User: A histidine, the second of an adjacent pair in a loop, stands out at the binding site of this bacterial alpha/beta hydrolase. How does the starting minibinder sit around it?

Target: MALLDCIPIVEHLERITPEFATQWWHWFFFAQPETPERVILADPDSWYRGDPEAMGTRNHAEWREAMRSPRVVRAMLEDYRAGLIVDRADEEADRAAGRRLTQPLLVLWSTRDDLEQLFGDPLLIWRDWALDARGHGIDSGHHLAEEAPGELTRALVDFLS

Starting binder: GVSREEIEEVVELVVALEASRSRGAAIPRASPNLNVRIASRPSVRRLRELAAELADARDVDAPDQRGADRFADPYGAGSPIVLVLRPRRSS

Co-folded model of the target and the binder:
């Protein structure tokens, strides 16, 4: 398995700091009942700041239409809420049982983003959750695959060799 | 074995997911030598489920189109992508 810019949800929640709460505040906002739906749907354009140049005109238009849909906004919010409740509970149960992933992991992260800065070495974290984990940082910003597709391709080729 | 071209096709799907600023469900992808699932921000339990699905599953070429999987994550902190990659056995 190849994992990009992530750690287990439980590891995020055990590492809450003022910096995490400030930089990723939307995790806690989306967990609130009803209020996120009202705030987002009242003015989706003010909440969701799309860049047509970065996304392309077609992607931006489709994204902008989707964000006006209450069903789409609720689905996004429910996905975040499931992460904080269901996924956390499942991961706590796995750790308590000593269950680890048996598949080889490739852990990759953006060195110019905040994941490593906020939470520490993602590879060391994943080694508590897997029997065979390897990986490294990639010199990229927030969007690893868009900014470093060649490095991602090289890492995957080497991993599958 | 798995070709570079097959891997480049997977990377293009990941780039497209990031470029749309959307969250994806598990996206089934099959090629001659590579089975793949692509998901946004799955739990450790979901990772085991995706790996088991690839072990037993019939391959599906079409992406999963369920619900609001493709809407933006405006904070970008939540763009973790998981690739479950399984080389096909030669036969």
């Amino acid at each position: 398995m190849a994992l990009l810019d992530c750690i287990p949800i439980v590891e995020h929640l055990e590492r809450i700091t003022p910096e995490f709460a400030t930089q990723w505040w939307h995790w806690f906002f989306f967990a609130q009942p009803e209020t996120p739906e009202r705030v987002i749907l009242a003015d989706p354009d003010s909440w969701y700041r799309g860049d047509p140049e970065a996304m392309g005109t077609r992607n931006h238009a489709e994204w902008r239409e989707a964000m006006r849909s209450p069903r789409v906004v609720r689905a996004m919010l429910e996905d975040y809420r499931a992460g904080l409740i269901v996924d956390r509970a499942d991961e706590e149960a796995d750790r308590a049982a000593g269950r680890r992933l048996t598949q080889p992991l490739l852990v990759l992260w953006s060195t110019r983003d905040d994941l490593e800065q906020l939470f520490g070495d993602p590879l060391l974290i994943w080694r508590d959750w897997a029997l065979d984990a390897r990986g490294h940082g990639i010199d990229s910003g927030h969007h690893l695959a868009e900014e470093a597709p060649g490095e991602l391709t090289r890492a995957l080729v080497d991993f599958l060799s | 074995g798995v070709s570079r071209e097959e891997i480049e096709e997977v990377v293009e799907l990941v780039v497209a997911l990031e470029a749309s600023r959307s969250r994806g469900a598990a996206i089934p992808r099959a090629s001659p030598n590579l089975n793949v699932r692509i998901a946004s921000r799955p739990s450790v339990r979901r990772l085991r489920e995706l790996a088991a699905e690839l072990a037993d599953a019939r391959d599906v070429d079409a992406p999963d189109q369920r619900g609001a999987d493709r809407f933006a994550d405006p904070y970008g902190a939540g763009s973790p992508i998981v690739l479950v990659l399984r080389p096909r056995r030669s036969s």

Expert: That is target H143. The binder's first helix runs from there to target L160, its second helix covers L101 and W126, and its third strand pairs with the target's N-terminal strand. Binder loops reach the target's aromatic residues. All structures and binding changes here are computed, and none is confirmed by measurement.

User: Does the mutant with R29H, A51V, Y75F and G78S push affinity up or down?

Expert: Up, by prediction, so it becomes the current lead. Binder V51 adds target M1 to its Q103 contact. F75, without the hydroxyl, keeps target H26 and W47 and adds W25. S78 meets target D5, while H29 makes no lasting contact. Extra nonpolar packing may help, but no single change can be credited.

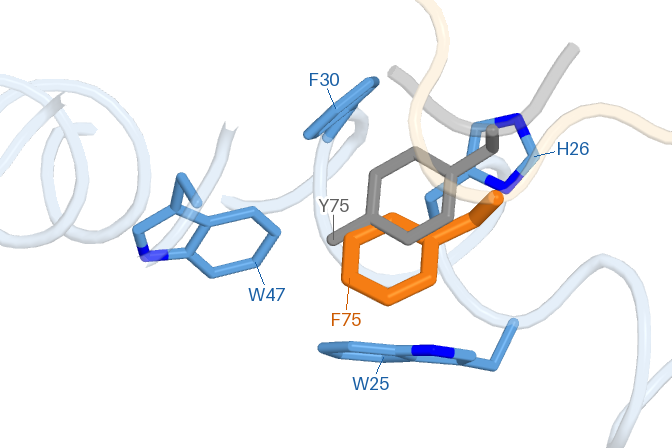
Y75F beside target W25, H26, F30 and W47, with the old side chain gray, the new one orange and target residues blue. Dashes in these pictures mark polar contacts in a single prediction; the text follows the consensus of the predictions, so the two can differ.

User: Do R4S, V14M, V15A and R21N hold the target more firmly than the current lead does?

Expert: No, far less firmly, and the prediction finds no reliable placement. In the lead, binder V14 and V15 rest against target A145, and R21 touches target M55 and H143 while pairing with E146. Short, neutral asparagine cannot form that salt bridge, which may contribute.

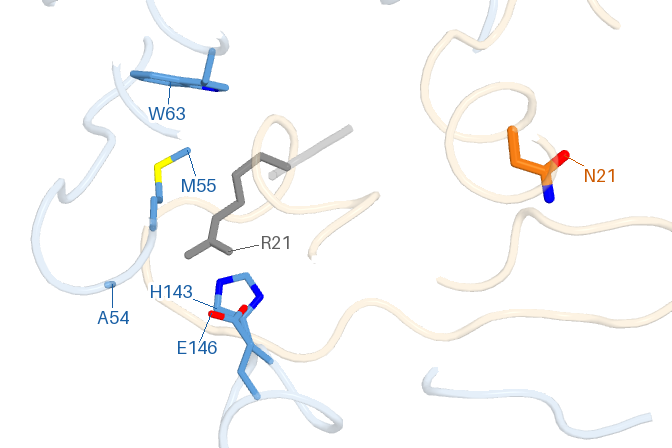
R21N overlaid on the lead's pose, near target M55, H143 and E146.

User: Is binding diminished with S20N, L34F, L47V and R70M?

Expert: Yes, predicted binding is greatly diminished, and the pose is uncertain. Binder L47 normally nestles among target M1, L3, L101 and W126, and R70 pairs with target E62. Valine offers less reach and methionine no charge, though enlarging the peripheral S20 and L34 could also matter.

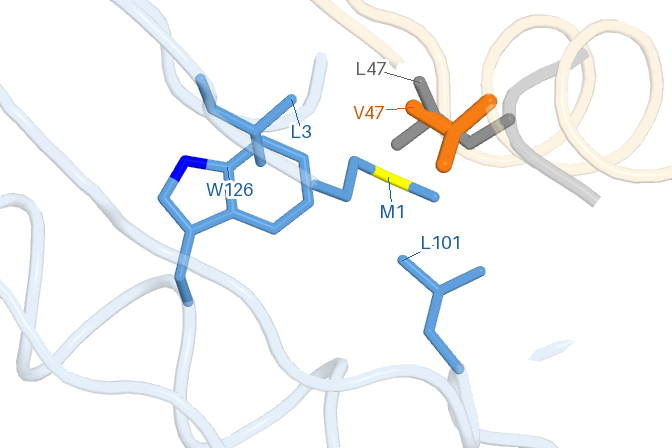
L47V among target M1, L3, L101 and W126.

User: What do S3D, D64Q and P80V do to binding?

Expert: Decline, and a steep one, is predicted. Binder positions 3 and 64 have no lasting contact before or after, but V80 loses proline's contact with target C6. The binder shifts, and its R23 parts from target D79. Proline's rigidity may help position the adjoining strand.

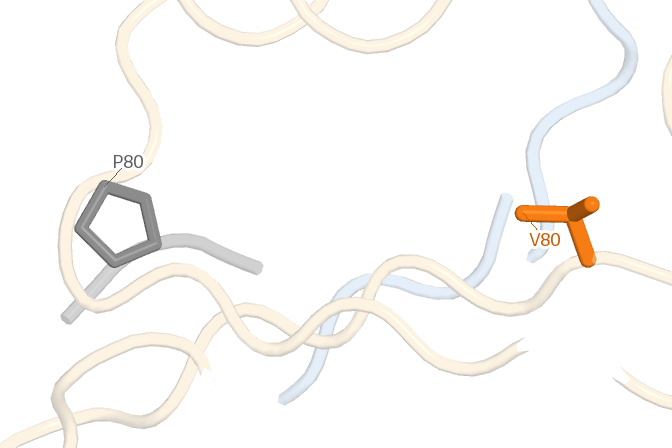
P80V, with the old binder overlaid on the new pose.

User: Would V11Y, V15E and R23Y count as affinity-maturing?

Expert: No, they sharply erode computed affinity. Binder V11 fits against target P149, L152 and T153, whereas tyrosine keeps only T153. E15 leaves target A145 and E146, and Y23 loses the salt bridge to target D79. Excess bulk and repulsion from target E146 are plausible causes.

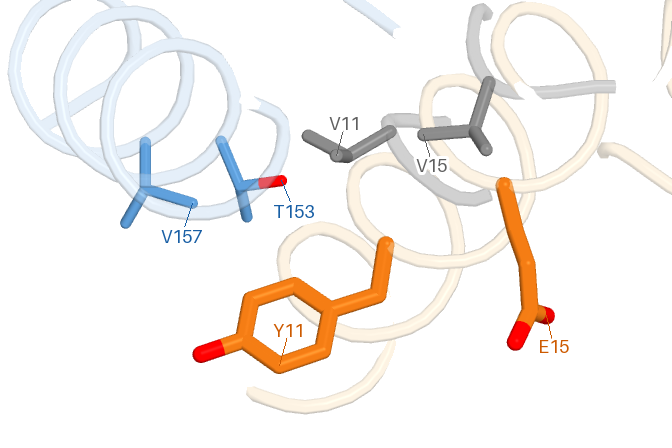
V11Y and V15E near target T153 and V157, with the old binder overlaid on the new pose.

User: Is the effect of V15T, A72E and D73I positive, negative or null?

Expert: Negative for predicted affinity. Binder T15 keeps target E146 but loses A145, E72 gives up alanine's contact with target W63, and I73 cannot keep aspartate's hydrogen bond to target Y80. Each position seems to receive a less suitable polarity.

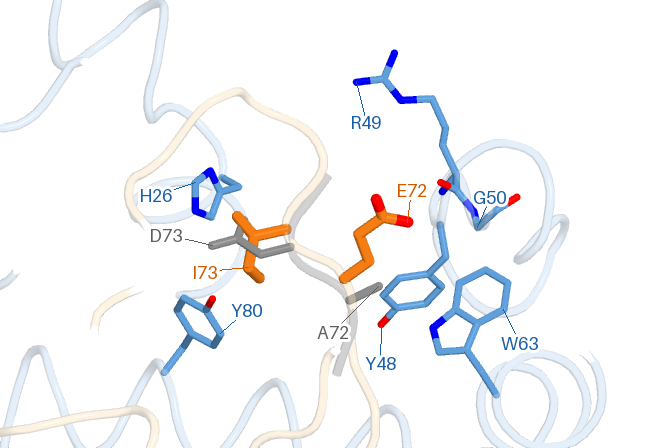
D73I and A72E near target Y48, W63 and Y80.

User: Do V44M, A72P and L85M move affinity up or down?

Expert: Up, in the prediction, and all three carry forward into the current lead. Binder P72 extends from target W63 to A66, M67 and V72. Flexible M85 reaches beyond target L160 to A2, L156 and F159. M44 keeps target E91, L101 and W129 but loses P8 and W126. Broader hydrophobic coverage at 72 and 85 may explain the gain, though neither is tested alone.

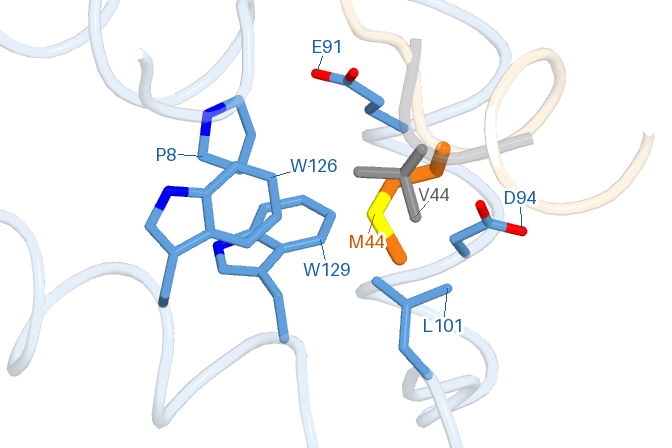
V44M among target P8, E91, L101, W126 and W129.

User: Is the target bound more firmly with E18D, I81L and L83I?

Expert: No, less firmly, as modelled. Binder E18 hydrogen-bonds to the backbone of target L144, A145 and E146, while the shorter aspartate bonds to H143 instead. Binder positions 81 and 83 also lose their backbone pairing with target L4 and A2. Even conservative changes can apparently upset reach and strand alignment.

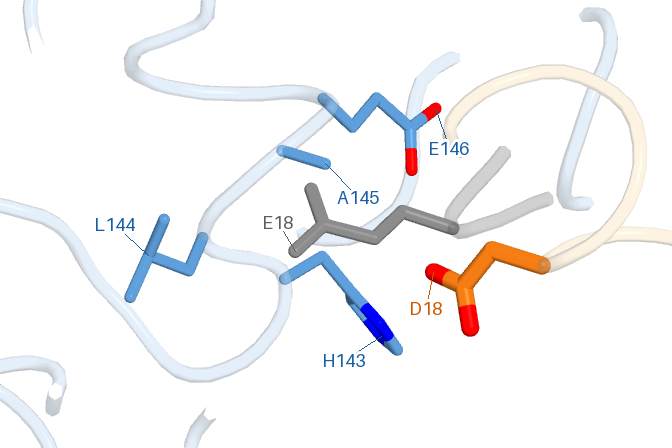
E18D beside target H143, L144, A145 and E146.

User: Does the mutant with V51S, F71L, P74G and S78V show diminished binding?

Expert: Yes, severely, by prediction. Binder F71 lies against target A75, M76 and D79, and P74 against target Y48. Their replacements lose these contacts and the pose moves, although S51 still meets target Q103. A smaller side chain and a flexible glycine probably loosen the loop.

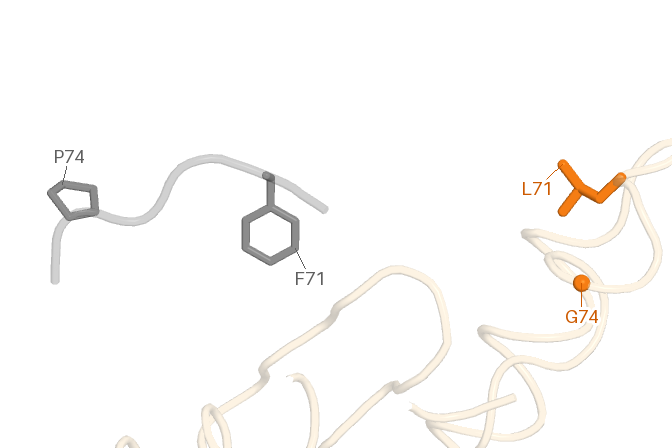
F71L and P74G, with the old binder overlaid on the new pose.

User: Which word sums up binding with I7T, R21K, P42L and S78R?

Expert: Decline. The predicted drop is large, with no dependable pose. Binder I7 normally lies against target T153, L156, V157 and L160, a mostly nonpolar patch that should suit threonine less. Lysine keeps R21's charge but not its shape. The individual effects remain unresolved.

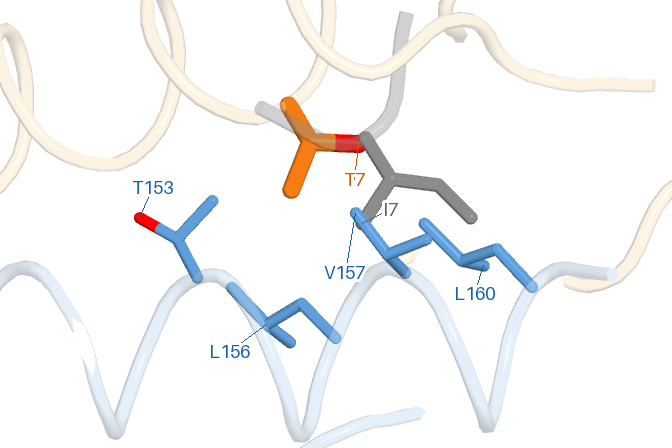
I7T beside target T153, L156, V157 and L160.

User: Do V14I, E18G, R48I and F75H mature affinity?

Expert: No, expected affinity erodes badly, and the binder cannot be placed with confidence. Glycine removes the E18 side chain that grips the target backbone and may weaken the helix. I48 cannot pair with target D94 as arginine does, and H75 is more polar than the phenylalanine lying against target H26 and F30.

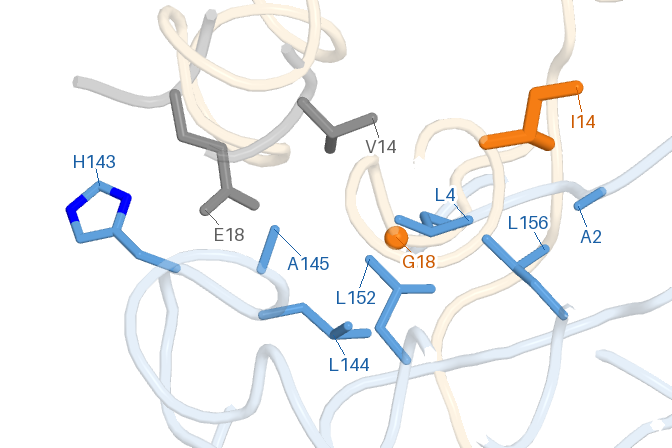
E18G and V14I overlaid on the lead's pose, near target H143, L144 and A145.

User: Are R45Y, L47V and S78Y together positive, negative or null for affinity?

Expert: Negative, as computed. Binder Y45 touches target D90 without arginine's salt bridge, and V47 no longer reaches target W126. Y78 gains packing against target W24 and H142, evidently too little to compensate.

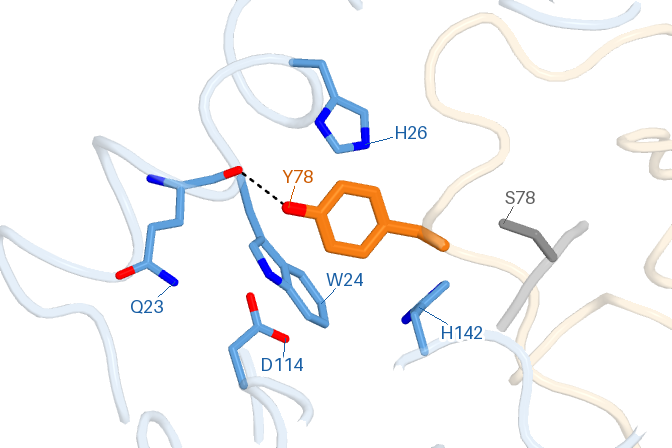
S78Y near target W24, H26 and H142, with the old binder overlaid on the new pose.

User: Which way do E18L, A25L, M44L and V51A push affinity?

Expert: Far down, by prediction. Binder L18 cannot make glutamate's hydrogen bonds. L44 leaves target E91 and W129 for D94, R99 and R100, while A51 keeps target Q103 and L25 stays free. Binder I7 and V11 also lose contacts, suggesting that the first helix is dislodged.

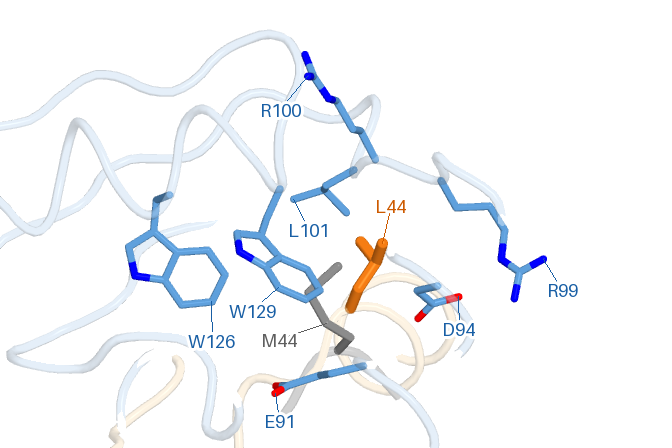
M44L among target E91, D94, R99, R100, L101 and W129.

User: Do M44Y, R70L and D73I leave the target more firmly held?

Expert: No, the predicted hold is much weaker, with no trustworthy pose. Tyrosine may crowd binder M44's site by target L101 and W129, and I73 again removes the group that bonds to target Y80. Binder R70 has no lasting contact to lose in this lead.

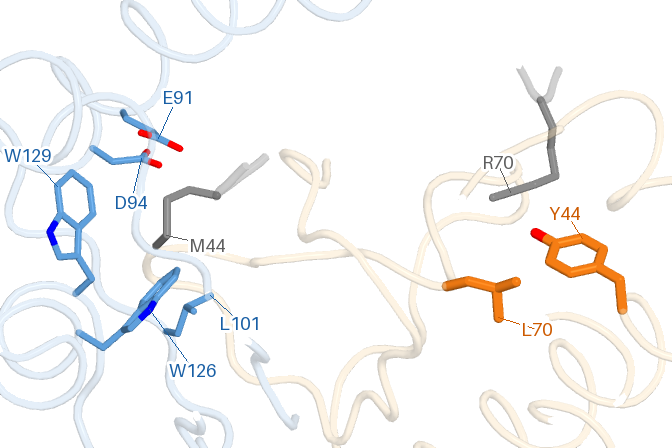
M44Y and R70L overlaid on the lead's pose, with target E91, L101, W126 and W129.

User: Do V15L, R41Y, P72W and I81G diminish binding?

Expert: Yes, modelled binding is diminished. Binder Y41 loses arginine's salt bridges to target D79 and D87, a likely cost. W72, despite its size, misses target M67. L15 keeps valine's partners, and G81 retains backbone pairing with target L4 but loses the packing there.

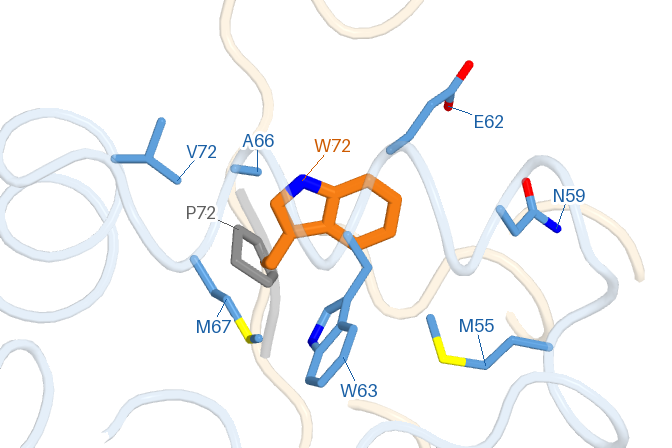
P72W near target W63, A66, M67 and V72.

User: What is the binding consequence of I7L, V11I, R21Q and M85R?

Expert: Decline, predicted to be severe, with the pose unresolved. Glutamine lacks binder R21's charge for target E146, and R85 brings charge to a position facing target L156, F159 and L160. Either could hurt, as could reshaping binder I7 and V11.

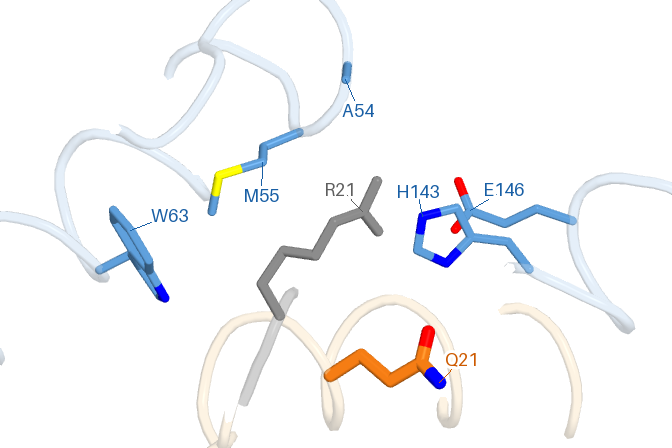
R21Q overlaid on the lead's pose, near target M55, W63, H143 and E146.

User: Which design comes out best, and what does this target want?

Expert: The best combines R29H, V44M, A51V, A72P, Y75F, G78S and L85M, and is predicted to bind far better than the start, with a confidently modelled interface.

Final binder: GVSREEIEEVVELVVALEASRSRGAAIPHASPNLNVRIASRPSMRRLRELVAELADARDVDAPDQRGADRFPDPFGASSPIVLVMRPRRSS

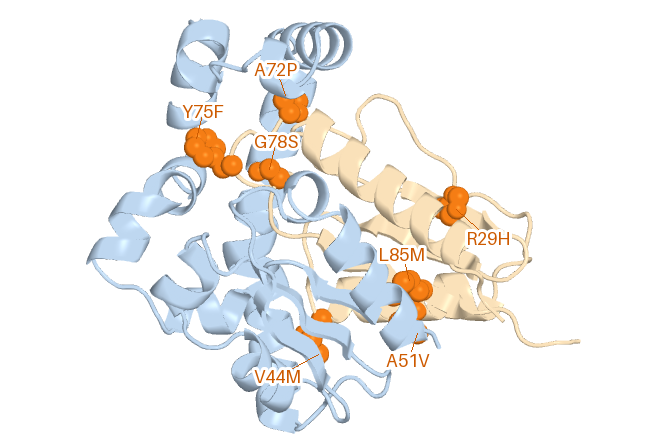
The final complex, with the target pale blue, the binder pale orange and side chains that differ from the start as orange spheres.

The predictions favor closely fitted nonpolar side chains: binder I7, V11, V14 and V15 on the first helix, and M44, L47 and V51 on the second. They also favor a loop with F71, P72, P74 and F75, whose rings cover aromatic and nonpolar target surfaces. In the third strand, binder I81 and L83 pair with the target backbone while M85 reaches target F159 and its neighbors.

The preferred polar residues combine reach with suitable charge. Binder E18 reaches the backbone of target L144 to E146, and D73 bonds to target Y80. Arginines at binder positions 21, 23, 41, 45 and 48 meet the acidic target residues E146, D79, D87, D90 and D94.

The predictions disfavor replacing those arginines, shortening E18 or L47, removing the prolines at 74 and 80, placing tyrosine at 11 or 44, and adding charge at nonpolar contacts. Since every mutant combines several changes, each of these preferences is an inference.